# Side-chain swaps in a minibinder against a DUF3024 protein

The target was a DUF3024 domain-containing protein from Paenibacillaceae. Its site spanned helices, strands and loops, mixing hydrophobic and charged side chains. All structures and binding changes came from computational modelling, not measurement.

Target sequence: MDPFTIRRLGKLLDGYIDLKVPREVRASVRLKYAWDGDRLTLSEERPDYGSRQWTRTAIAQFRLERGIWSVYALDDDGEWSLVPSITPCPDFERQLERVELDREGVFWTSPALIN

Starting 68-residue minibinder: MSSEEEKILFKIASYLLYLVKNEPLSPEEKRVIREVIKVLFELAKDIKIYYYKWVIFEHLKEIERRLD

Here is the predicted structure of the unmutated complex.
């Protein structure tokens, strides 16, 4: 991934994370992202008091191939699967909006929200 | 529910968790807190901001566990 794209998407993601995670809850949860080649993984972190470190759980993965961003979510087996309702497209900002919308309920699946 | 209301619910849940963790509570005080968190669980269903909802439910579940 070229340095200008990394910097541009980093600013966009920092803004998204800042709005998504209220300041008051940041002692309990973080959102982070990481690059691995042309793959960008968005992850949630929670404190793990046993290890005294933050435990990471992947939320979404964005993969760039030939100028097109595909969006993956973890399935029940812990494997990355393409999200059917999110058509691959060149616009990363649109793909991030689709992750936020989460039409299929596959990204924002915290057990605490399940009665 | 407005974001200000969600922030208030977060503060209430956090304070109750503080009390349950750090103060000696009488049986009557515990009973009152159990009734209060029942109401808070219902109100939290209407929270729109994902991470407020997530953390509030987590706090309420921990309060419930400690009062068992």
């Amino acid at each position: 991934m070229d340095p200008f794209t990394i910097r541009r998407l980093g600013k966009l993601l920092d803004g998204y994370i800042d709005l998504k995670v209220p300041r008051e809850v940041r002692a309990s949860v973080r959102l982070k992202y990481a690059w691995d080649g042309d793959r960008l993984t968005l992850s949630e972190e929670r404190p793990d008091y046993g290890s005294r470190q933050w435990t990471r759980t992947a939320i979404a993965q964005f993969r760039l191939e030939r100028g097109i961003w595909s969006v993956y979510a973890l399935d029940d087996d812990g494997e990355w699967s393409l999200v059917p309702s999110i058509t691959p497209c060149p616009d990363f900002e649109r793909q991030l909006e689709r992750v936020e919308l989460d039409r299929e309920g596959v990204f924002w699946t915290s057990p605490a929200l399940i009665n | 529910m407005s974001s200000e209301e969600e922030k208030i619910l977060f503060k209430i849940a956090s304070y109750l968790l503080y009390l349950v963790k750090n103060e000696p509570l009488s049986p009557e005080e515990k009973r009152v807190i159990r009734e209060v968190i029942k109401v808070l669980f219902e109100l939290a269903k209407d929270i729109k901001i994902y991470y407020y909802k997530w953390v509030i439910f987590e706090h309420l579940k921990e309060i419930e566990r400690r009062l068992d």

The binder initially made most of its contacts through helix 3, while helix 1 met target E24 and V25. Every swap below was in the binder, and each variant was built on the running best.

## F10->K

F10, in helix 1, rested against target E24 and V25. The predicted interface with lysine was far worse than that of the starting design, which was kept. The variant could not be placed reliably. Lysine might have paired with E24, but losing the ring's cover over V25 probably mattered more.

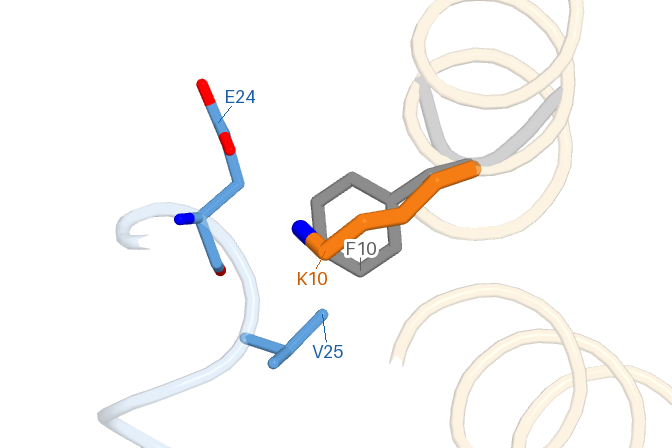
F10->K overlaid on the earlier pose near target E24 and V25, with the old side chain gray, the new one orange and target residues blue. Here and below, any dashes link polar atoms that lie close in one sampled model; the description keeps to bonds found in a majority of the models.

## K45->R and F57->W

K45, in helix 2, had no lasting target contact, while F57, in helix 3, touched target L113. Predicted binding after these swaps was stronger, and both were carried forward. R45 reached target I114, and W57 covered P111 as well as L113. Broader contact with this hydrophobic stretch may have helped, though neither swap was tested alone.

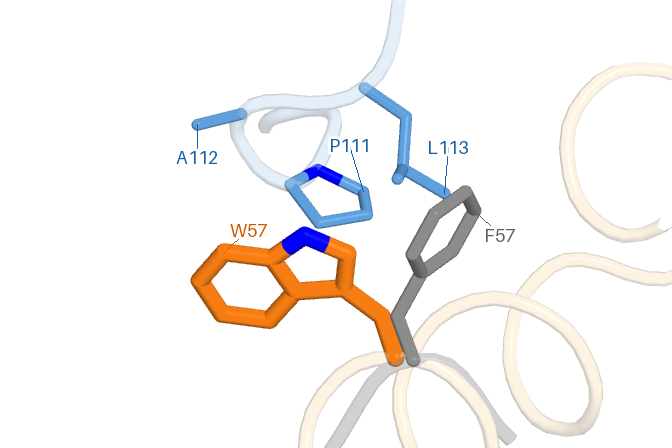
F57->W beside target P111, A112 and L113.

## W54->T

W54, in helix 3, lay against target T109, S110 and P111 and hydrogen-bonded to the T109 backbone. The binder carrying threonine was predicted to outperform the running best, and replaced it. T54 still touched S110 and hydrogen-bonded to target R46, while binder Y50 regained a bond to the S110 backbone. A small hydroxyl side chain apparently suited this polar spot better than a bulky ring.

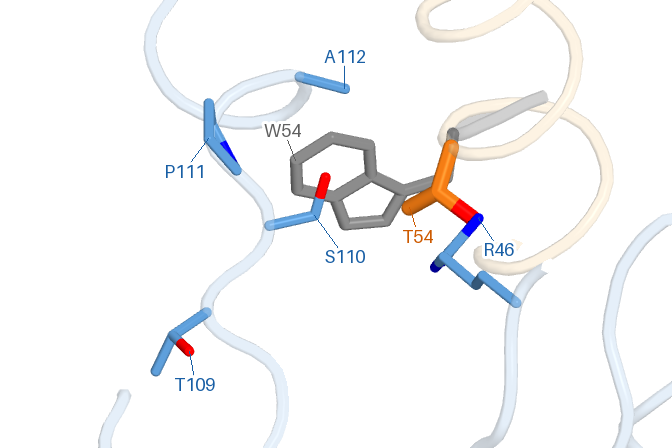
W54->T among target R46, T109, S110 and P111.

## S14->E, W57->L and E58->D

S14, in helix 1, made no steady contact. In helix 3, W57 now touched target A112, and E58 formed a salt bridge with target R46. What followed was an enhancement of predicted binding, and all three swaps were kept.

E14 also found no partner, L57 touched target A112 and L113, and the shorter D58 preserved the salt bridge. Binder K61 gained hydrogen bonds to the backbone of target A112 and I114. Smaller side chains may have let the helix settle closer, but no single swap could be credited.

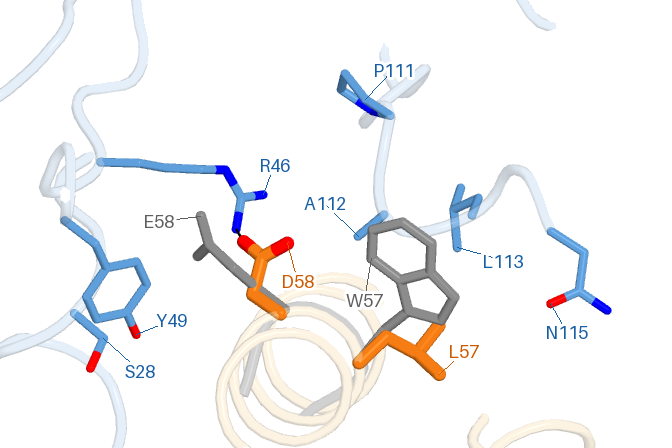
W57->L and E58->D near target R46, A112 and L113.

## Y50->Q, Y52->S and D58->L

In helix 3, Y50 lay against target W108 and hydrogen-bonded to the T109 and S110 backbone. Y52 touched target P22 and V25 and bonded to E24, while D58 paired with target R46. With these swaps in place, modelled binding fell sharply, and they were dropped. No dependable pose emerged, plausibly because two rings and a salt bridge went at once.

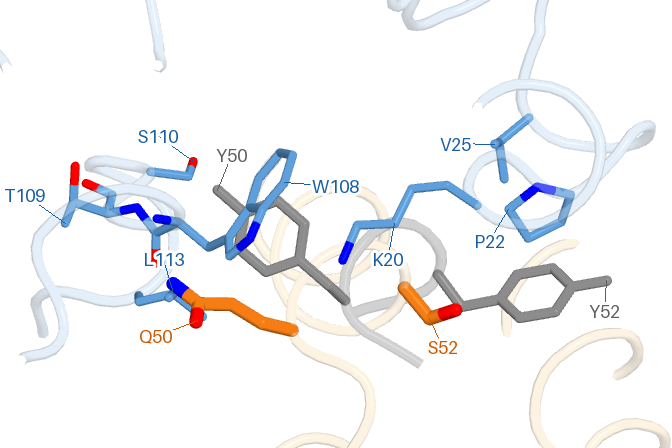
Y50->Q and Y52->S overlaid on the earlier pose near target P22, V25 and W108.

## K7->R, T54->E and E62->W

K7, in helix 1, formed a salt bridge with target E24. T54 bonded to target R46, and E62, further along helix 3, touched target Y49. Swapping them left a much weaker predicted binder, which was discarded. R7 touched E24 without the salt bridge, and W62 had no steady partner. E54 paired with R46 but sat near target E44, so repulsion may have contributed.

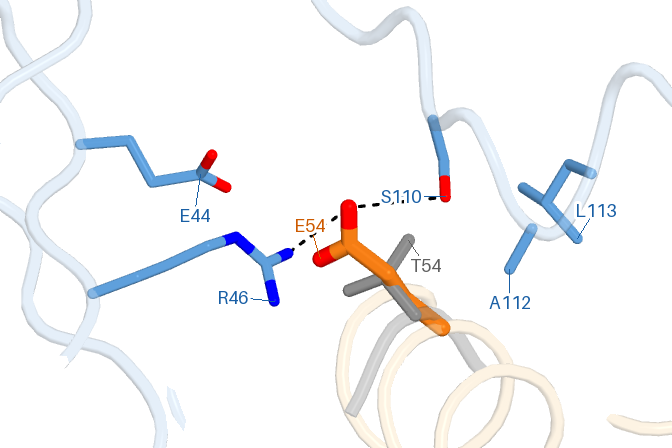
T54->E beside target E44, R46 and S110.

## D58->L

D58, the salt-bridge partner of target R46, was changed alone. The computed interface was far worse than that of the running best, so aspartate stayed. Leucine made no lasting contact, and binder Y50, Y51 and K53 each lost an interaction. This suggested that the charge pair helped seat the whole helix.

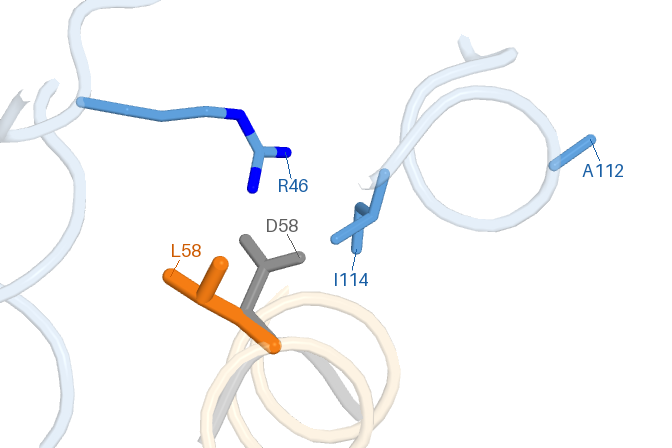
D58->L near target R46, A112 and I114.

## F10->L, Y50->K and D68->N

F10 covered target E24 and V25, Y50 met target W108 and the adjoining backbone, and the terminal D68 had no steady partner. Predicted binding afterwards was far weaker, and the swaps were dropped. The variant had no reliable placement. Losing the two interface rings seemed a likelier cause than the terminal change.

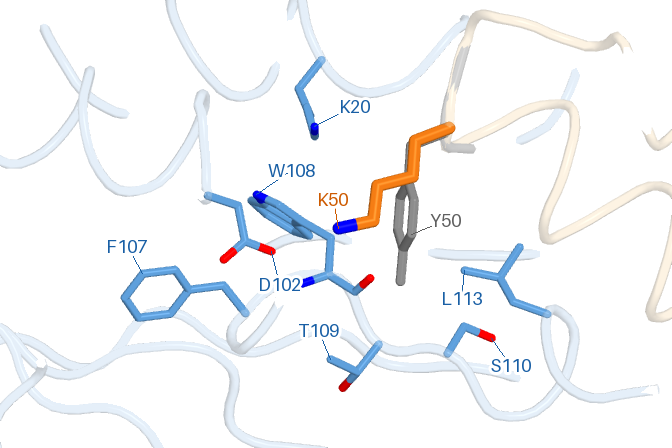
Y50->K overlaid on the earlier pose near target K20, W108, T109 and S110.

## K53->F

K53, in helix 3, leaned on target L113. The phenylalanine variant underperformed the running best in predicted binding and was set aside. Although hydrophobic, F53 made no steady contact, and binder K7 and F10 lost their hold on target E24, which now lay near the like-charged binder E14. The contacts did not explain how the effect reached helix 1.

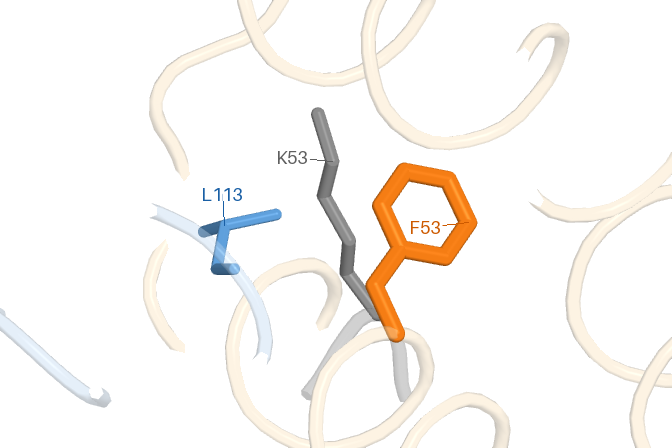
K53->F beside target L113.

## F10->W, Y50->W and E62->D

F10 touched target E24 and V25, Y50 lay on target W108, and E62 met target Y49. A large impairment of modelled binding followed, and the running best stood.

W10 and D62 retained their partners, but the pose shifted. W50 reached target K20, V21, V29 and L31 and bonded to E44, largely taking the place of binder Y51, which moved toward target P22 and V25. The larger rings may have pushed the binder out of register.

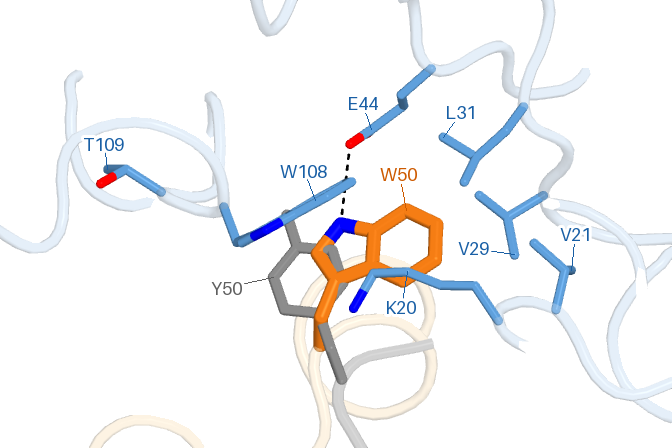
Y50->W among target K20, V21, V29, L31, E44 and W108.

## K7->N, Y52->R and T54->Y

K7 and Y52 both engaged target E24, Y52 also covered target P22 and V25, and T54 bonded to target R46. With these swaps, predicted binding fell steeply, and none was kept. N7 only grazed E24, while R52 formed a salt bridge to it but gave up the hydrophobic contacts. Y54 bonded to target E44 instead of R46. Its broader packing apparently could not offset the losses, or its bulk was itself a cost.

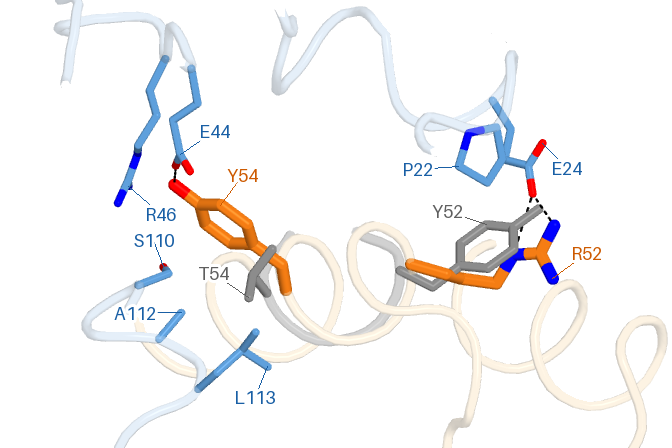
T54->Y and Y52->R near target P22, E24, E44 and R46.

## Y51->D and L57->Y

Y51, in helix 3, nestled among target K20, V21, V29 and W108 and hydrogen-bonded to E44. L57 touched target A112 and L113. The swaps left a far weaker binder in the prediction and were rejected. D51 paired with target R46 but retained only V29 from its packing and sat near the negative E44. Y57 kept only L113. Putting a charge in a largely hydrophobic pocket was probably costly, though that swap was not isolated.

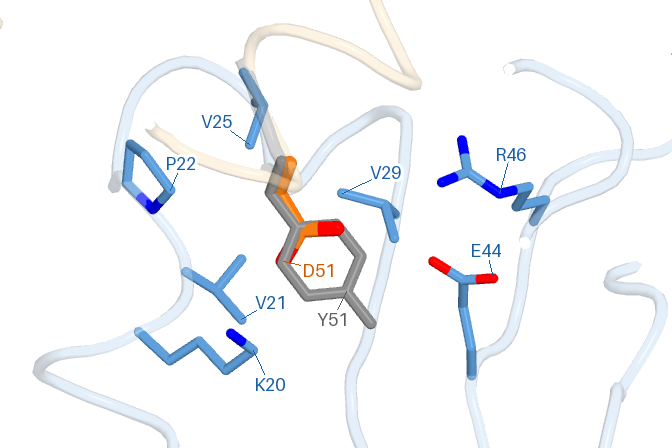
Y51->D among target K20, V21, V29, E44 and R46.

## D58->G and K61->Q

D58 paired with target R46, and K61, in helix 3, bonded to the backbone of target A112 and I114. The modelled interface was far worse than that of the running best, which was retained. No trustworthy pose was found. Losing the salt bridge could have been enough, and glycine may also have loosened the helix.

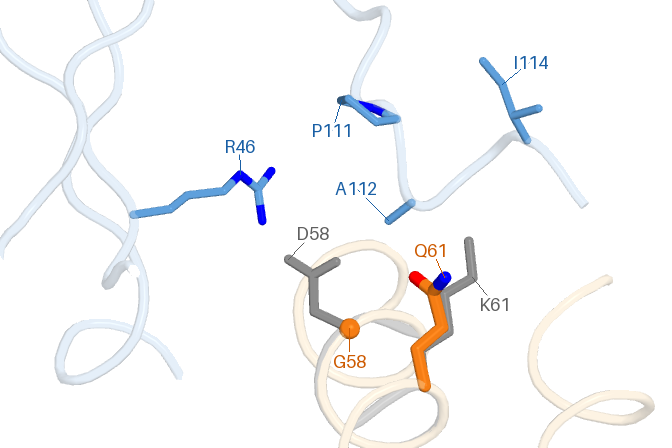
K61->Q and D58->G overlaid on the earlier pose near target R46, A112 and I114.

## V32->K, T54->S and D68->N

V32, in helix 2, and D68 had no steady target contacts, while T54 bonded to target R46 and touched S110 and L113. Predicted binding afterwards was about the same, and the running best stayed. S54 lost the packing but kept the bond to R46, suggesting that the hydroxyl mattered more than threonine's methyl group.

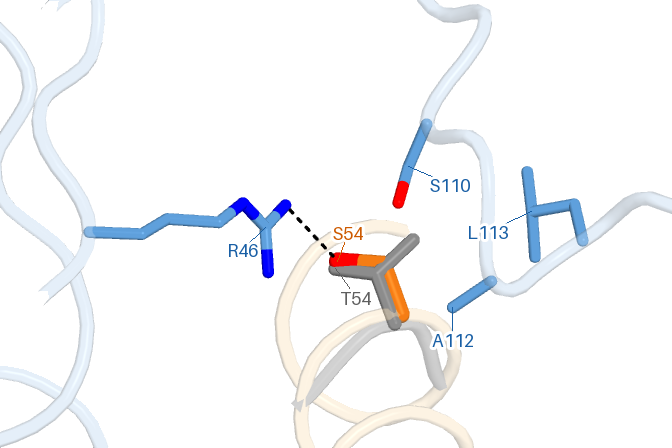
T54->S beside target R46, S110 and L113.

## F10->M and D58->Y

F10 rested on target E24 and V25, and D58 paired with target R46. This variant was predicted to underperform the running best by a wide margin and was dropped. It could not be positioned with confidence. Like leucine and glycine, tyrosine offered R46 no negative charge, a likely factor alongside the loss of the F10 ring.

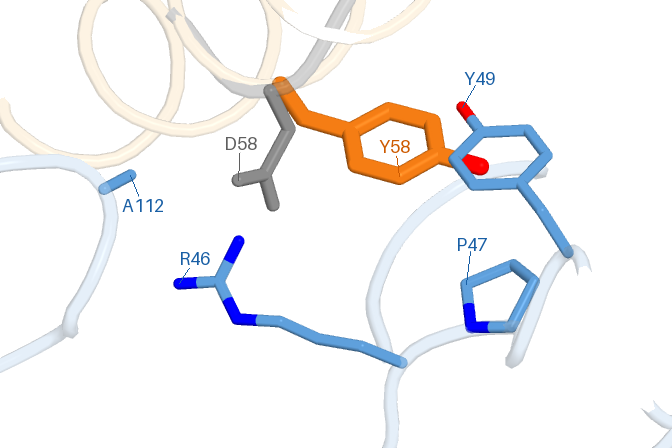
D58->Y overlaid on the earlier pose near target R46, P47 and Y49.

## S2->T, F10->V and H59->L

S2, in the opening loop, had no lasting contact. F10 covered target E24 and V25, and H59, in helix 3, hydrogen-bonded to target Y49. The result was a severe impairment of predicted binding, and the swaps were not kept. No reliable pose emerged. Valine may have been too short to replace the ring, and leucine's side chain could not hydrogen-bond.

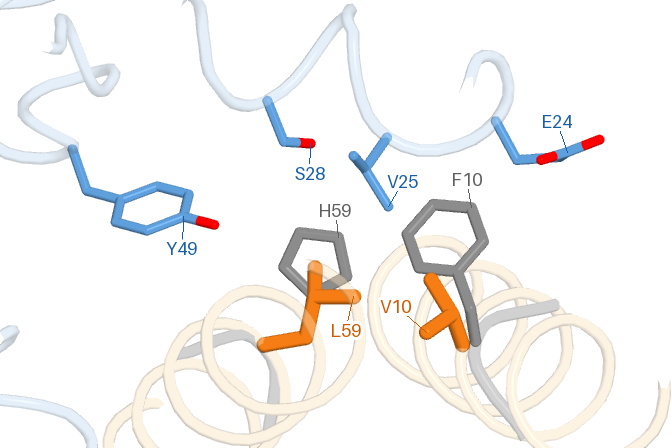
F10->V and H59->L overlaid on the earlier pose near target E24, V25 and Y49.

## The overall best and what the predictions favored

The best design carried S14->E, K45->R, W54->T, F57->L (by way of tryptophan) and E58->D. It was predicted to bind far better than the start, with a confidently modelled interface in which E14 and R45 made no steady contact.

Final sequence: MSSEEEKILFKIAEYLLYLVKNEPLSPEEKRVIREVIKVLFELARDIKIYYYKTVILDHLKEIERRLD

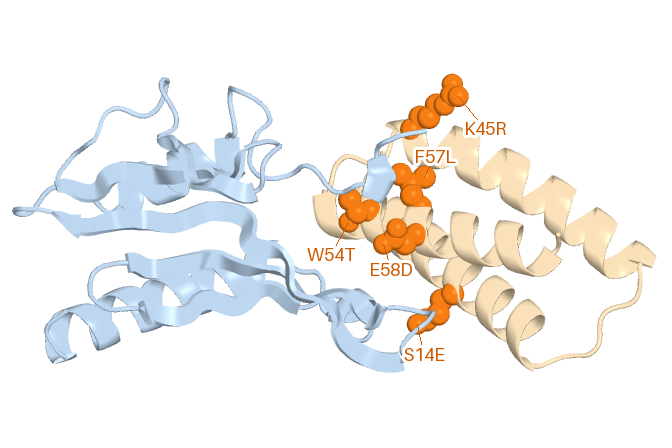
The final complex, with the target pale blue, the binder pale orange and side chains that differ from the start as orange spheres.

The predictions favored an interface carried by binder helix 3. The clearest preferences were an acid at 58 and a small hydroxyl side chain at 54, both facing target R46. On the binder, F10 against target V25 and K53 against target L113 also did better than their single replacements.

Combined swaps gave less direct support for binder tyrosines at 50, 51 and 52, each joining ring packing to hydrogen bonding. The same held for binder L57 on target A112 and L113, K61 at the nearby target backbone, K7 at target E24, and H59 and E62 at target Y49.

The predictions argued against removing the binder's charge at 58, replacing F10 or the tyrosines, putting large rings at 53 or 54, and placing acids at 51 or 54, close to target E44.